# Designing a minibinder against a Planctomycetota phosphoesterase

Target phosphoesterase: MRIGIFADTHDHLDNLRLAVERFNREQVELVLFAGDLVSTFAVPPLRKLQMPIIACFGDNEGNKVGLLAGFGLLKGKLAEAPVFWTTDDGTRFVITHMKRQLRGLTEEYDVAIFGHTHKPRIERDEAGRLLINPGETSGWTFGRPTIVLFDTTTRHAEVVDLLVPTATQPAP

Starting 77-residue minibinder: QLSKSFYEYFEDVAEKKLKKLEEKYKNIPDEDEEEIQEEVEEFYKELKKHPSMDEEEFIEVLEILFIQLIEILEKNQ

Modelled complex:
Amino acid sequence: MRIGIFADTHDHLDNLRLAVERFNREQVELVLFAGDLVSTFAVPPLRKLQMPIIACFGDNEGNKVGLLAGFGLLKGKLAEAPVFWTTDDGTRFVITHMKRQLRGLTEEYDVAIFGHTHKPRIERDEAGRLLINPGETSGWTFGRPTIVLFDTTTRHAEVVDLLVPTATQPAP
Amino acid sequence: QLSKSFYEYFEDVAEKKLKKLEEKYKNIPDEDEEEIQEEVEEFYKELKKHPSMDEEEFIEVLEILFIQLIEILEKNQ
Repeated sequence: MRIGIFADTHDHLDNLRLAVERFNREQVELVLFAGDLVSTFAVPPLRKLQMPIIACFGDNEGNKVGLLAGFGLLKGKLAEAPVFWTTDDGTRFVITHMKRQLRGLTEEYDVAIFGHTHKPRIERDEAGRLLINPGETSGWTFGRPTIVLFDTTTRHAEVVDLLVPTATQPAP
Repeated sequence: QLSKSFYEYFEDVAEKKLKKLEEKYKNIPDEDEEEIQEEVEEFYKELKKHPSMDEEEFIEVLEILFIQLIEILEKNQ
């Protein structure tokens, strides 16, 4: 199952549109979002997704009520961290915003998604669980807007730079 | 980009929807009315930050705003 993963859009709507376009082009089957959408103005770009989205709040949402209403319209899931989700192939995800929110969890998971640091990082813990930070889709902090493409079958995760043209789609 | 005529359309649509809301929810408490005014003001402030928003996106965020306003009015019933 192909999964799109991103976080920390911080109302950079142009880069959010690039992320949505990339997930649609890659034909991912599900999108996971690890917090910091910020405003309801992120919702219209998200409605362009051709697949479901499951998201958690971060620490910078200024309008949680409006964002929940907006996710109701796009038929997405948005909740306080931690958010647990098992894909049809049995891959168990936990979505948080801060890595420390994984401490003390009793629920089992194969893959943990988090953001907050704005730095993309793919690691394995001692139990073999995959820890994914997709970096910042905004690019505000480090000038590098990123997403992650993940394959549940191979357990391969790839950091994708949104501003770098791909070999499979020639630039105009 | 948003044009001057588009902003006029937005103002007309928003005014019409606010009037319908006022007709449905009579005797709004002062604290709820103040909260609604703050949300509307914040919405206009955020809208100005996104001049590339098209009409479809505008209608969608406006719809979200009014769902949010209705929730404010109904949470204190």

The site is a largely helical surface of the target, where nonpolar L13, F41, P44, A69 and L73 lie among charged D11, R17, R47 and K48. The starting binder meets it with helices 2 and 3 and the loop between them. All structures and binding changes here are computed, and none is confirmed by measurement.

Substitutions are always in the binder, and each variant is built on and compared with the best design so far.

## E57→Q + E60→Y + E71→D

This variant ranks far lower and has no reliable pose. In the starting binder, E57 forms a salt bridge with target R17, E60 rests on target P44 and R47, and E71 grazes target V65. Losing the bridge or crowding in a tyrosine could be responsible, but the effects cannot be separated.

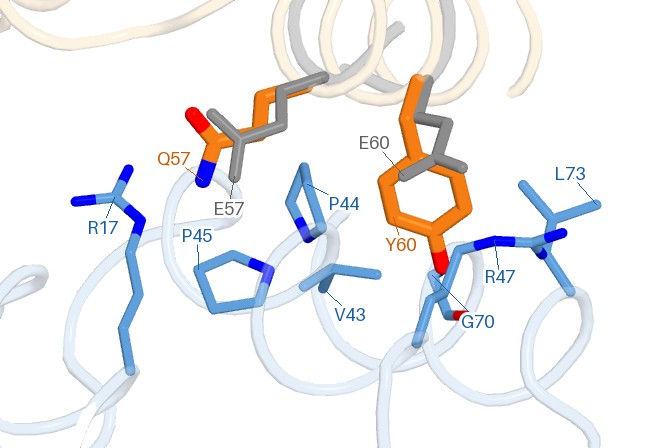
E57→Q and E60→Y, overlaid on the earlier pose near target R17, P44 and R47, with old side chains gray, new ones orange and target residues blue. Dashes in these pictures mark polar contacts in a single prediction; the discussion ignores those that don't recur across predictions.

## E63→Y

The calculation strongly disfavors E63→Y. The glutamate lies against target L73, while the tyrosine variant finds no dependable placement. The ring may be too bulky here, despite its nonpolar neighbor.

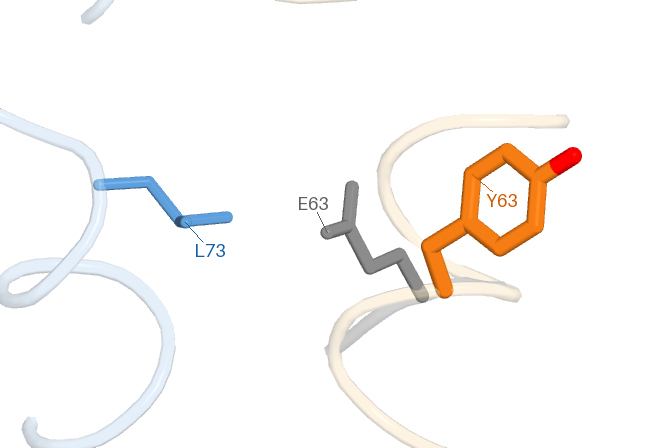
E63→Y beside target L73.

## E56→S

E56→S ranks about level and is not kept. Serine gives up the salt bridge to target K48 and makes no lasting contact, suggesting that this charge pair contributes little.

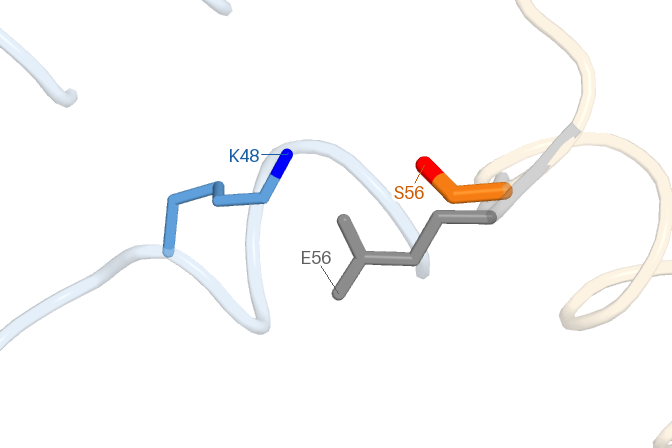
E56→S beside target K48.

## E71→M

Methionine comes out ahead in the prediction and is carried forward. Where glutamate only brushes target V65, methionine packs against it. A flexible, nonpolar side chain probably suits valine better than a carboxylate does.

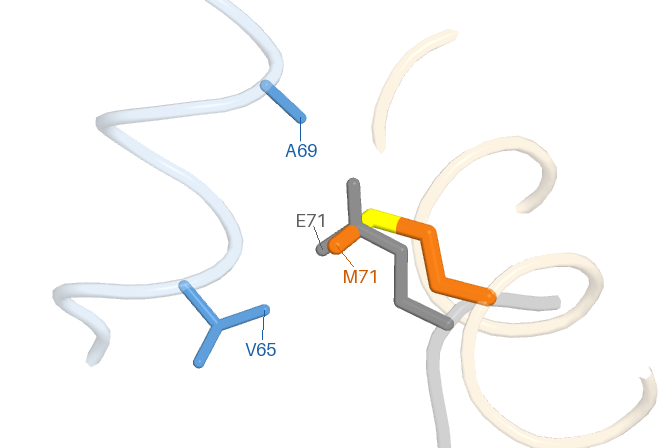
E71→M with target V65 and A69.

## L47→M + H50→F

This pair is predicted to boost binding, and both substitutions stay. Their partners are unchanged: target F41 for binder position 47, and target D11, L13 and F41 for position 50. Phenylalanine may suit this mostly nonpolar patch better than histidine, though neither substitution is tested alone.

Elsewhere, binder F58 reaches target F41, and binder M71 reaches target A69. The salt bridge to target R47 passes from binder E63 to E60, and binder E46 no longer sits close to the like charge of target D11.

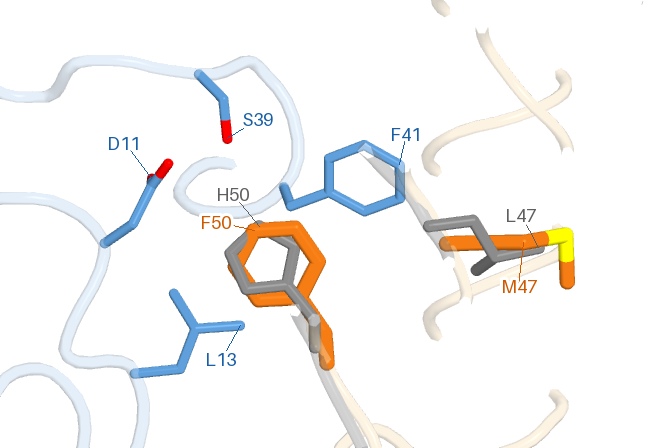
L47→M and H50→F with target D11, L13 and F41.

## F50→E + E60→L

Together these are expected to hurt. Binder E50 still touches target L13 and F41 but leaves D11, which plausibly repels it. Binder L60 lies on target P44 and R47 but cannot keep the salt bridge. Binder F58 also loses target F41, so several changes could explain the decline.

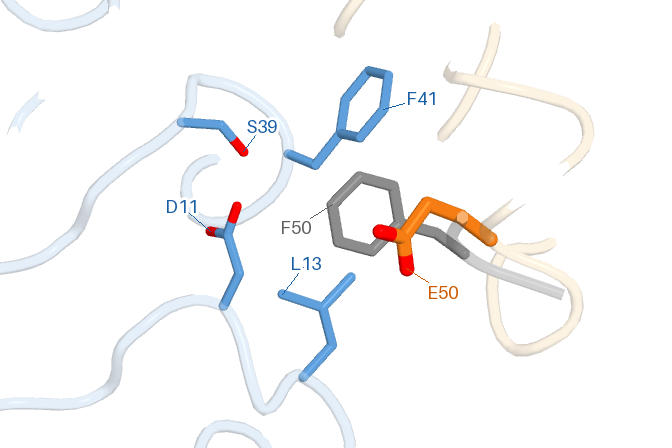
F50→E with target D11, L13 and F41.

## S52→L + M53→K + F58→A

The variant comes out behind in the prediction. Binder L52 trades serine's hydrogen bonds to target D14 and R17 for contact with F41. Binder M53 and F58 both pack on that ring, whereas A58 touches nothing steadily and K53 lies against target R17, another positive residue. Thinner cover over target F41 is a likely cost.

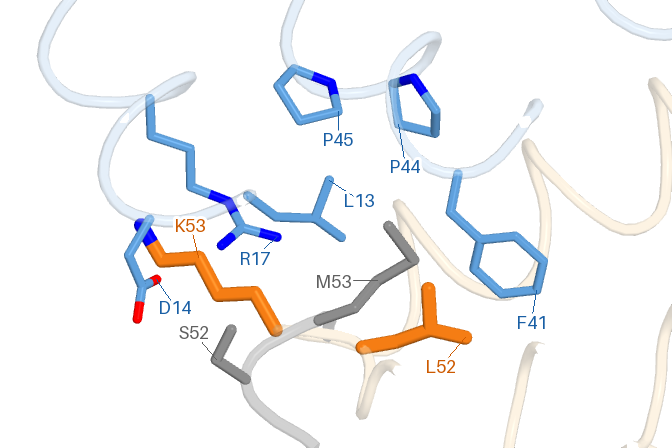
S52→L and M53→K with target D14, R17 and F41.

## E46→R

E46→R ranks far lower. The glutamate packs on target F41, but the arginine variant cannot be placed with confidence, leaving no contacts to explain the drop.

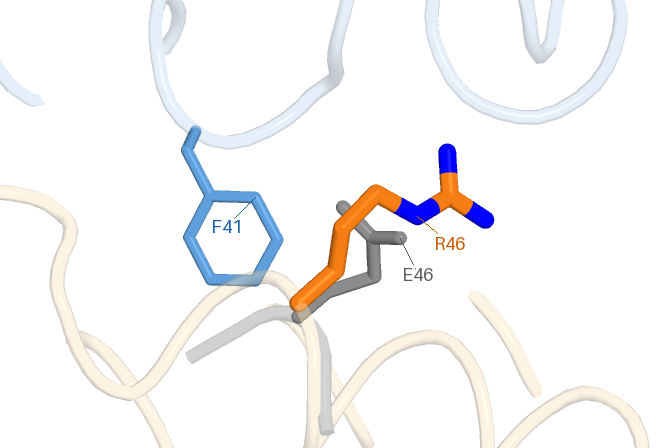
E46→R overlaid on the earlier pose beside target F41.

## I67→W

Tryptophan is predicted to diminish binding. Binder I67 touches both target A69 and L73, while W67 keeps only A69. The broad, rigid ring probably fits this surface less well.

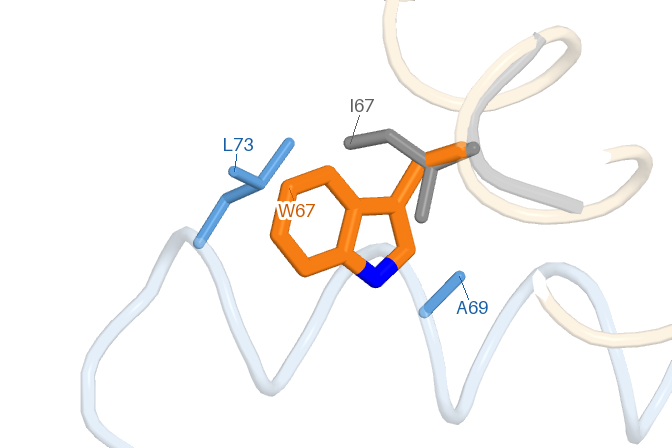
I67→W with target A69 and L73.

## Y44→L + E46→R + D54→P

The calculation favors this combination, and all three are carried forward. Binder R46 keeps the contact with target F41, adds S39 and forms a salt bridge with D11. Binder position 44 makes no steady contact before or after, P54 just grazes target R17, and binder S52 loses its hydrogen bonds to target D14 and R17.

The new bridge is chemically attractive, yet E46→R alone ranks far lower. Arginine's value seems to depend on its companions, perhaps because L44 or P54 alters the shape of the helix and loop.

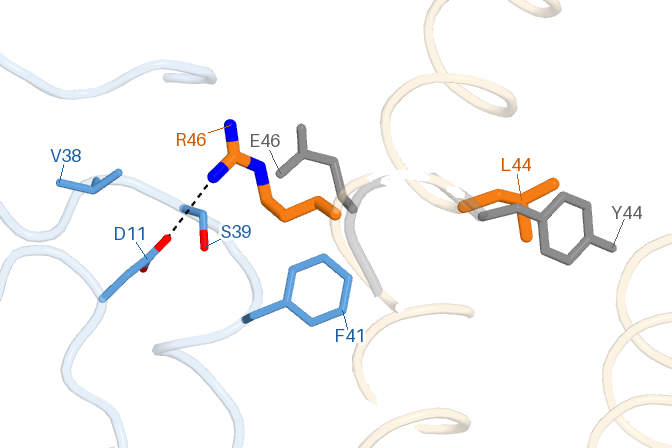
Y44→L and E46→R with target D11, S39 and F41.

## E22→I + L62→G

This pair falls far behind in the prediction, with no trustworthy pose. Neither original residue steadily touches the target. Glycine favors helices poorly and removes leucine's bulk, so it may weaken helix 3, although I22 could also contribute.

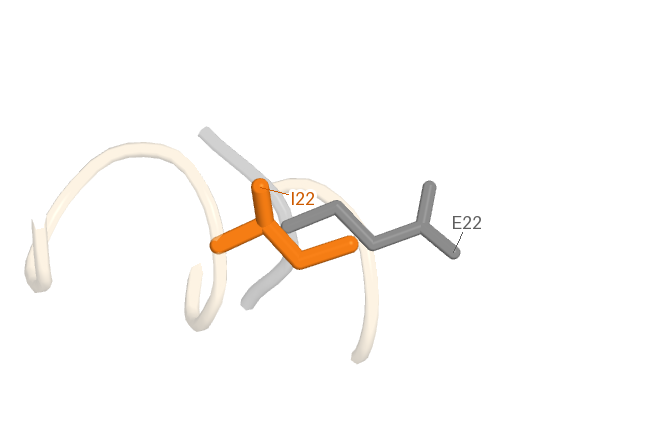
E22→I, with no target residue close enough to draw.

## E39→A

Alanine here is strongly disfavored by the calculation, and the pose becomes uncertain. Binder E39 only skims target N63, too slight a contact to explain so large a change.

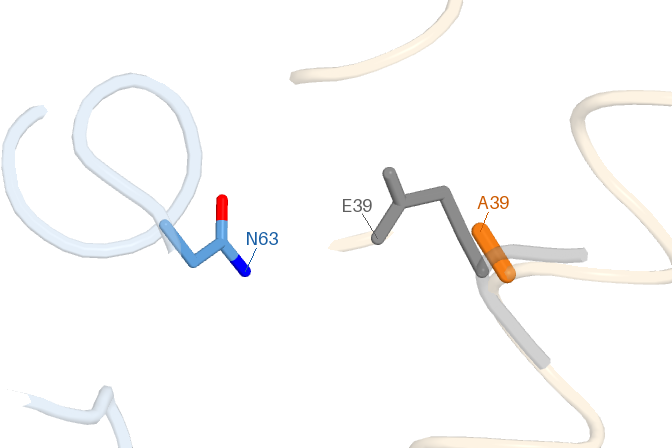
E39→A overlaid on the earlier pose beside target N63.

## S3→T

S3→T ranks higher and is kept. Neither residue makes steady contact with the target, and binder I67 loses target L73, so the contacts do not account for the gain.

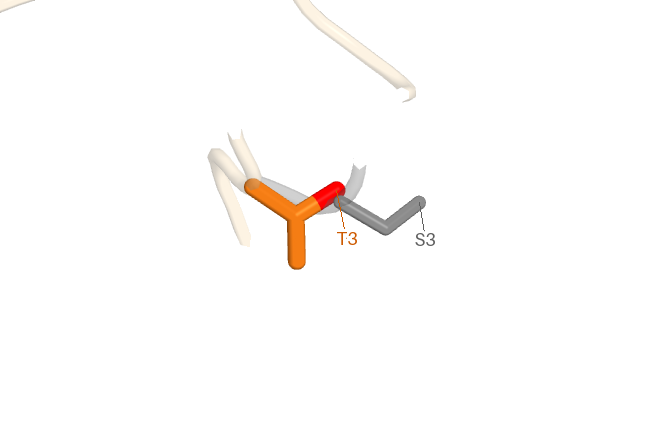
S3→T, with no target residue close enough to draw.

## D12→K + K26→G + I67→L

These substitutions are expected to hurt. Binder positions 12 and 26 remain without steady contacts. Binder L67 only brushes target A69, on which isoleucine packs, and binder I64 loses A69 too. Isoleucine's shape may fit better, but the other substitutions cloud that inference.

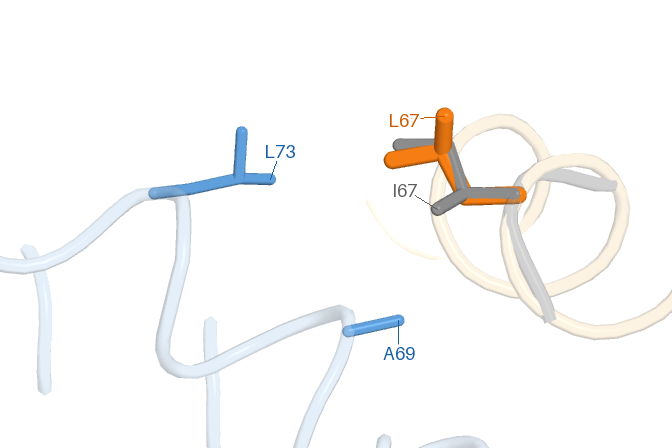
I67→L with target A69 and L73.

## K20→E

The charge reversal ranks lower. Neither side chain steadily touches the target, though binder I64 again loses target A69. Any effect from helix 1 is presumably indirect, and its cause is unclear.

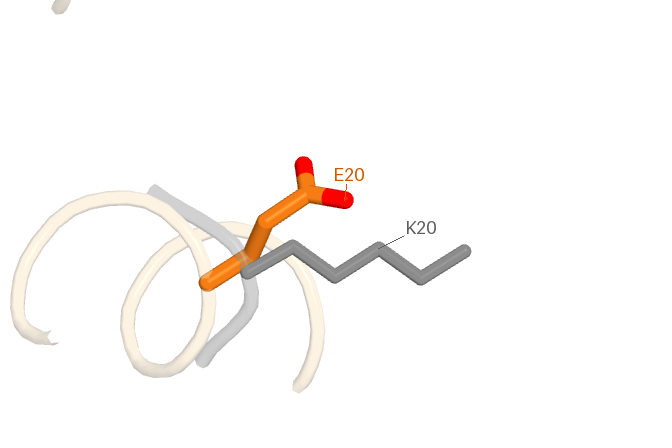
K20→E, with no target residue close enough to draw.

## The final design and what the target wants

The best design overall carries S3→T + Y44→L + E46→R + L47→M + H50→F + D54→P + E71→M. It ranks far above the start, and its predicted interface is confident.

Final sequence: QLTKSFYEYFEDVAEKKLKKLEEKYKNIPDEDEEEIQEEVEEFLKRMKKFPSMPEEEFIEVLEILFIQLIMILEKNQ

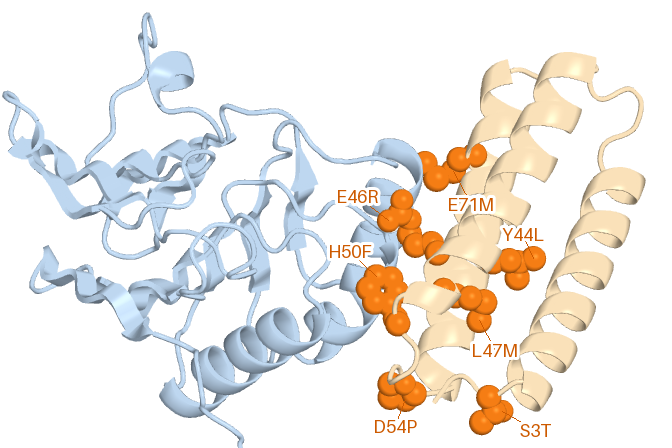
The final complex, with the target pale blue, the binder pale orange and side chains that differ from the start as orange spheres.

The predictions favor a nonpolar enclosure for target F41, supplied by binder F43, M47, F50, M53, F58 and V61. Along helix 3 they favor aliphatic side chains: binder I64 against target T40, V43, A69, G70 and L73, binder I67 on target A69, and binder M71 on target V65 and A69. Binder Q68 adds a hydrogen bond to target N63.

Around this core, the favored design pairs opposite charges: binder E57 with target R17, binder E60 with target R47, and binder R46 with target D11. That arginine is favored only alongside L44 and P54, while the bridge to target K48 appears dispensable.

The predictions argue against tyrosine at binder position 63 and tryptophan at 67. Less certainly, since these come from combined substitutions, they discourage an acid at 50, replacing the acids at 57 and 60, stripping nonpolar bulk from 53 and 58, and glycine at 62. Binder K20 and E39 are also worth keeping, for reasons their contacts do not reveal.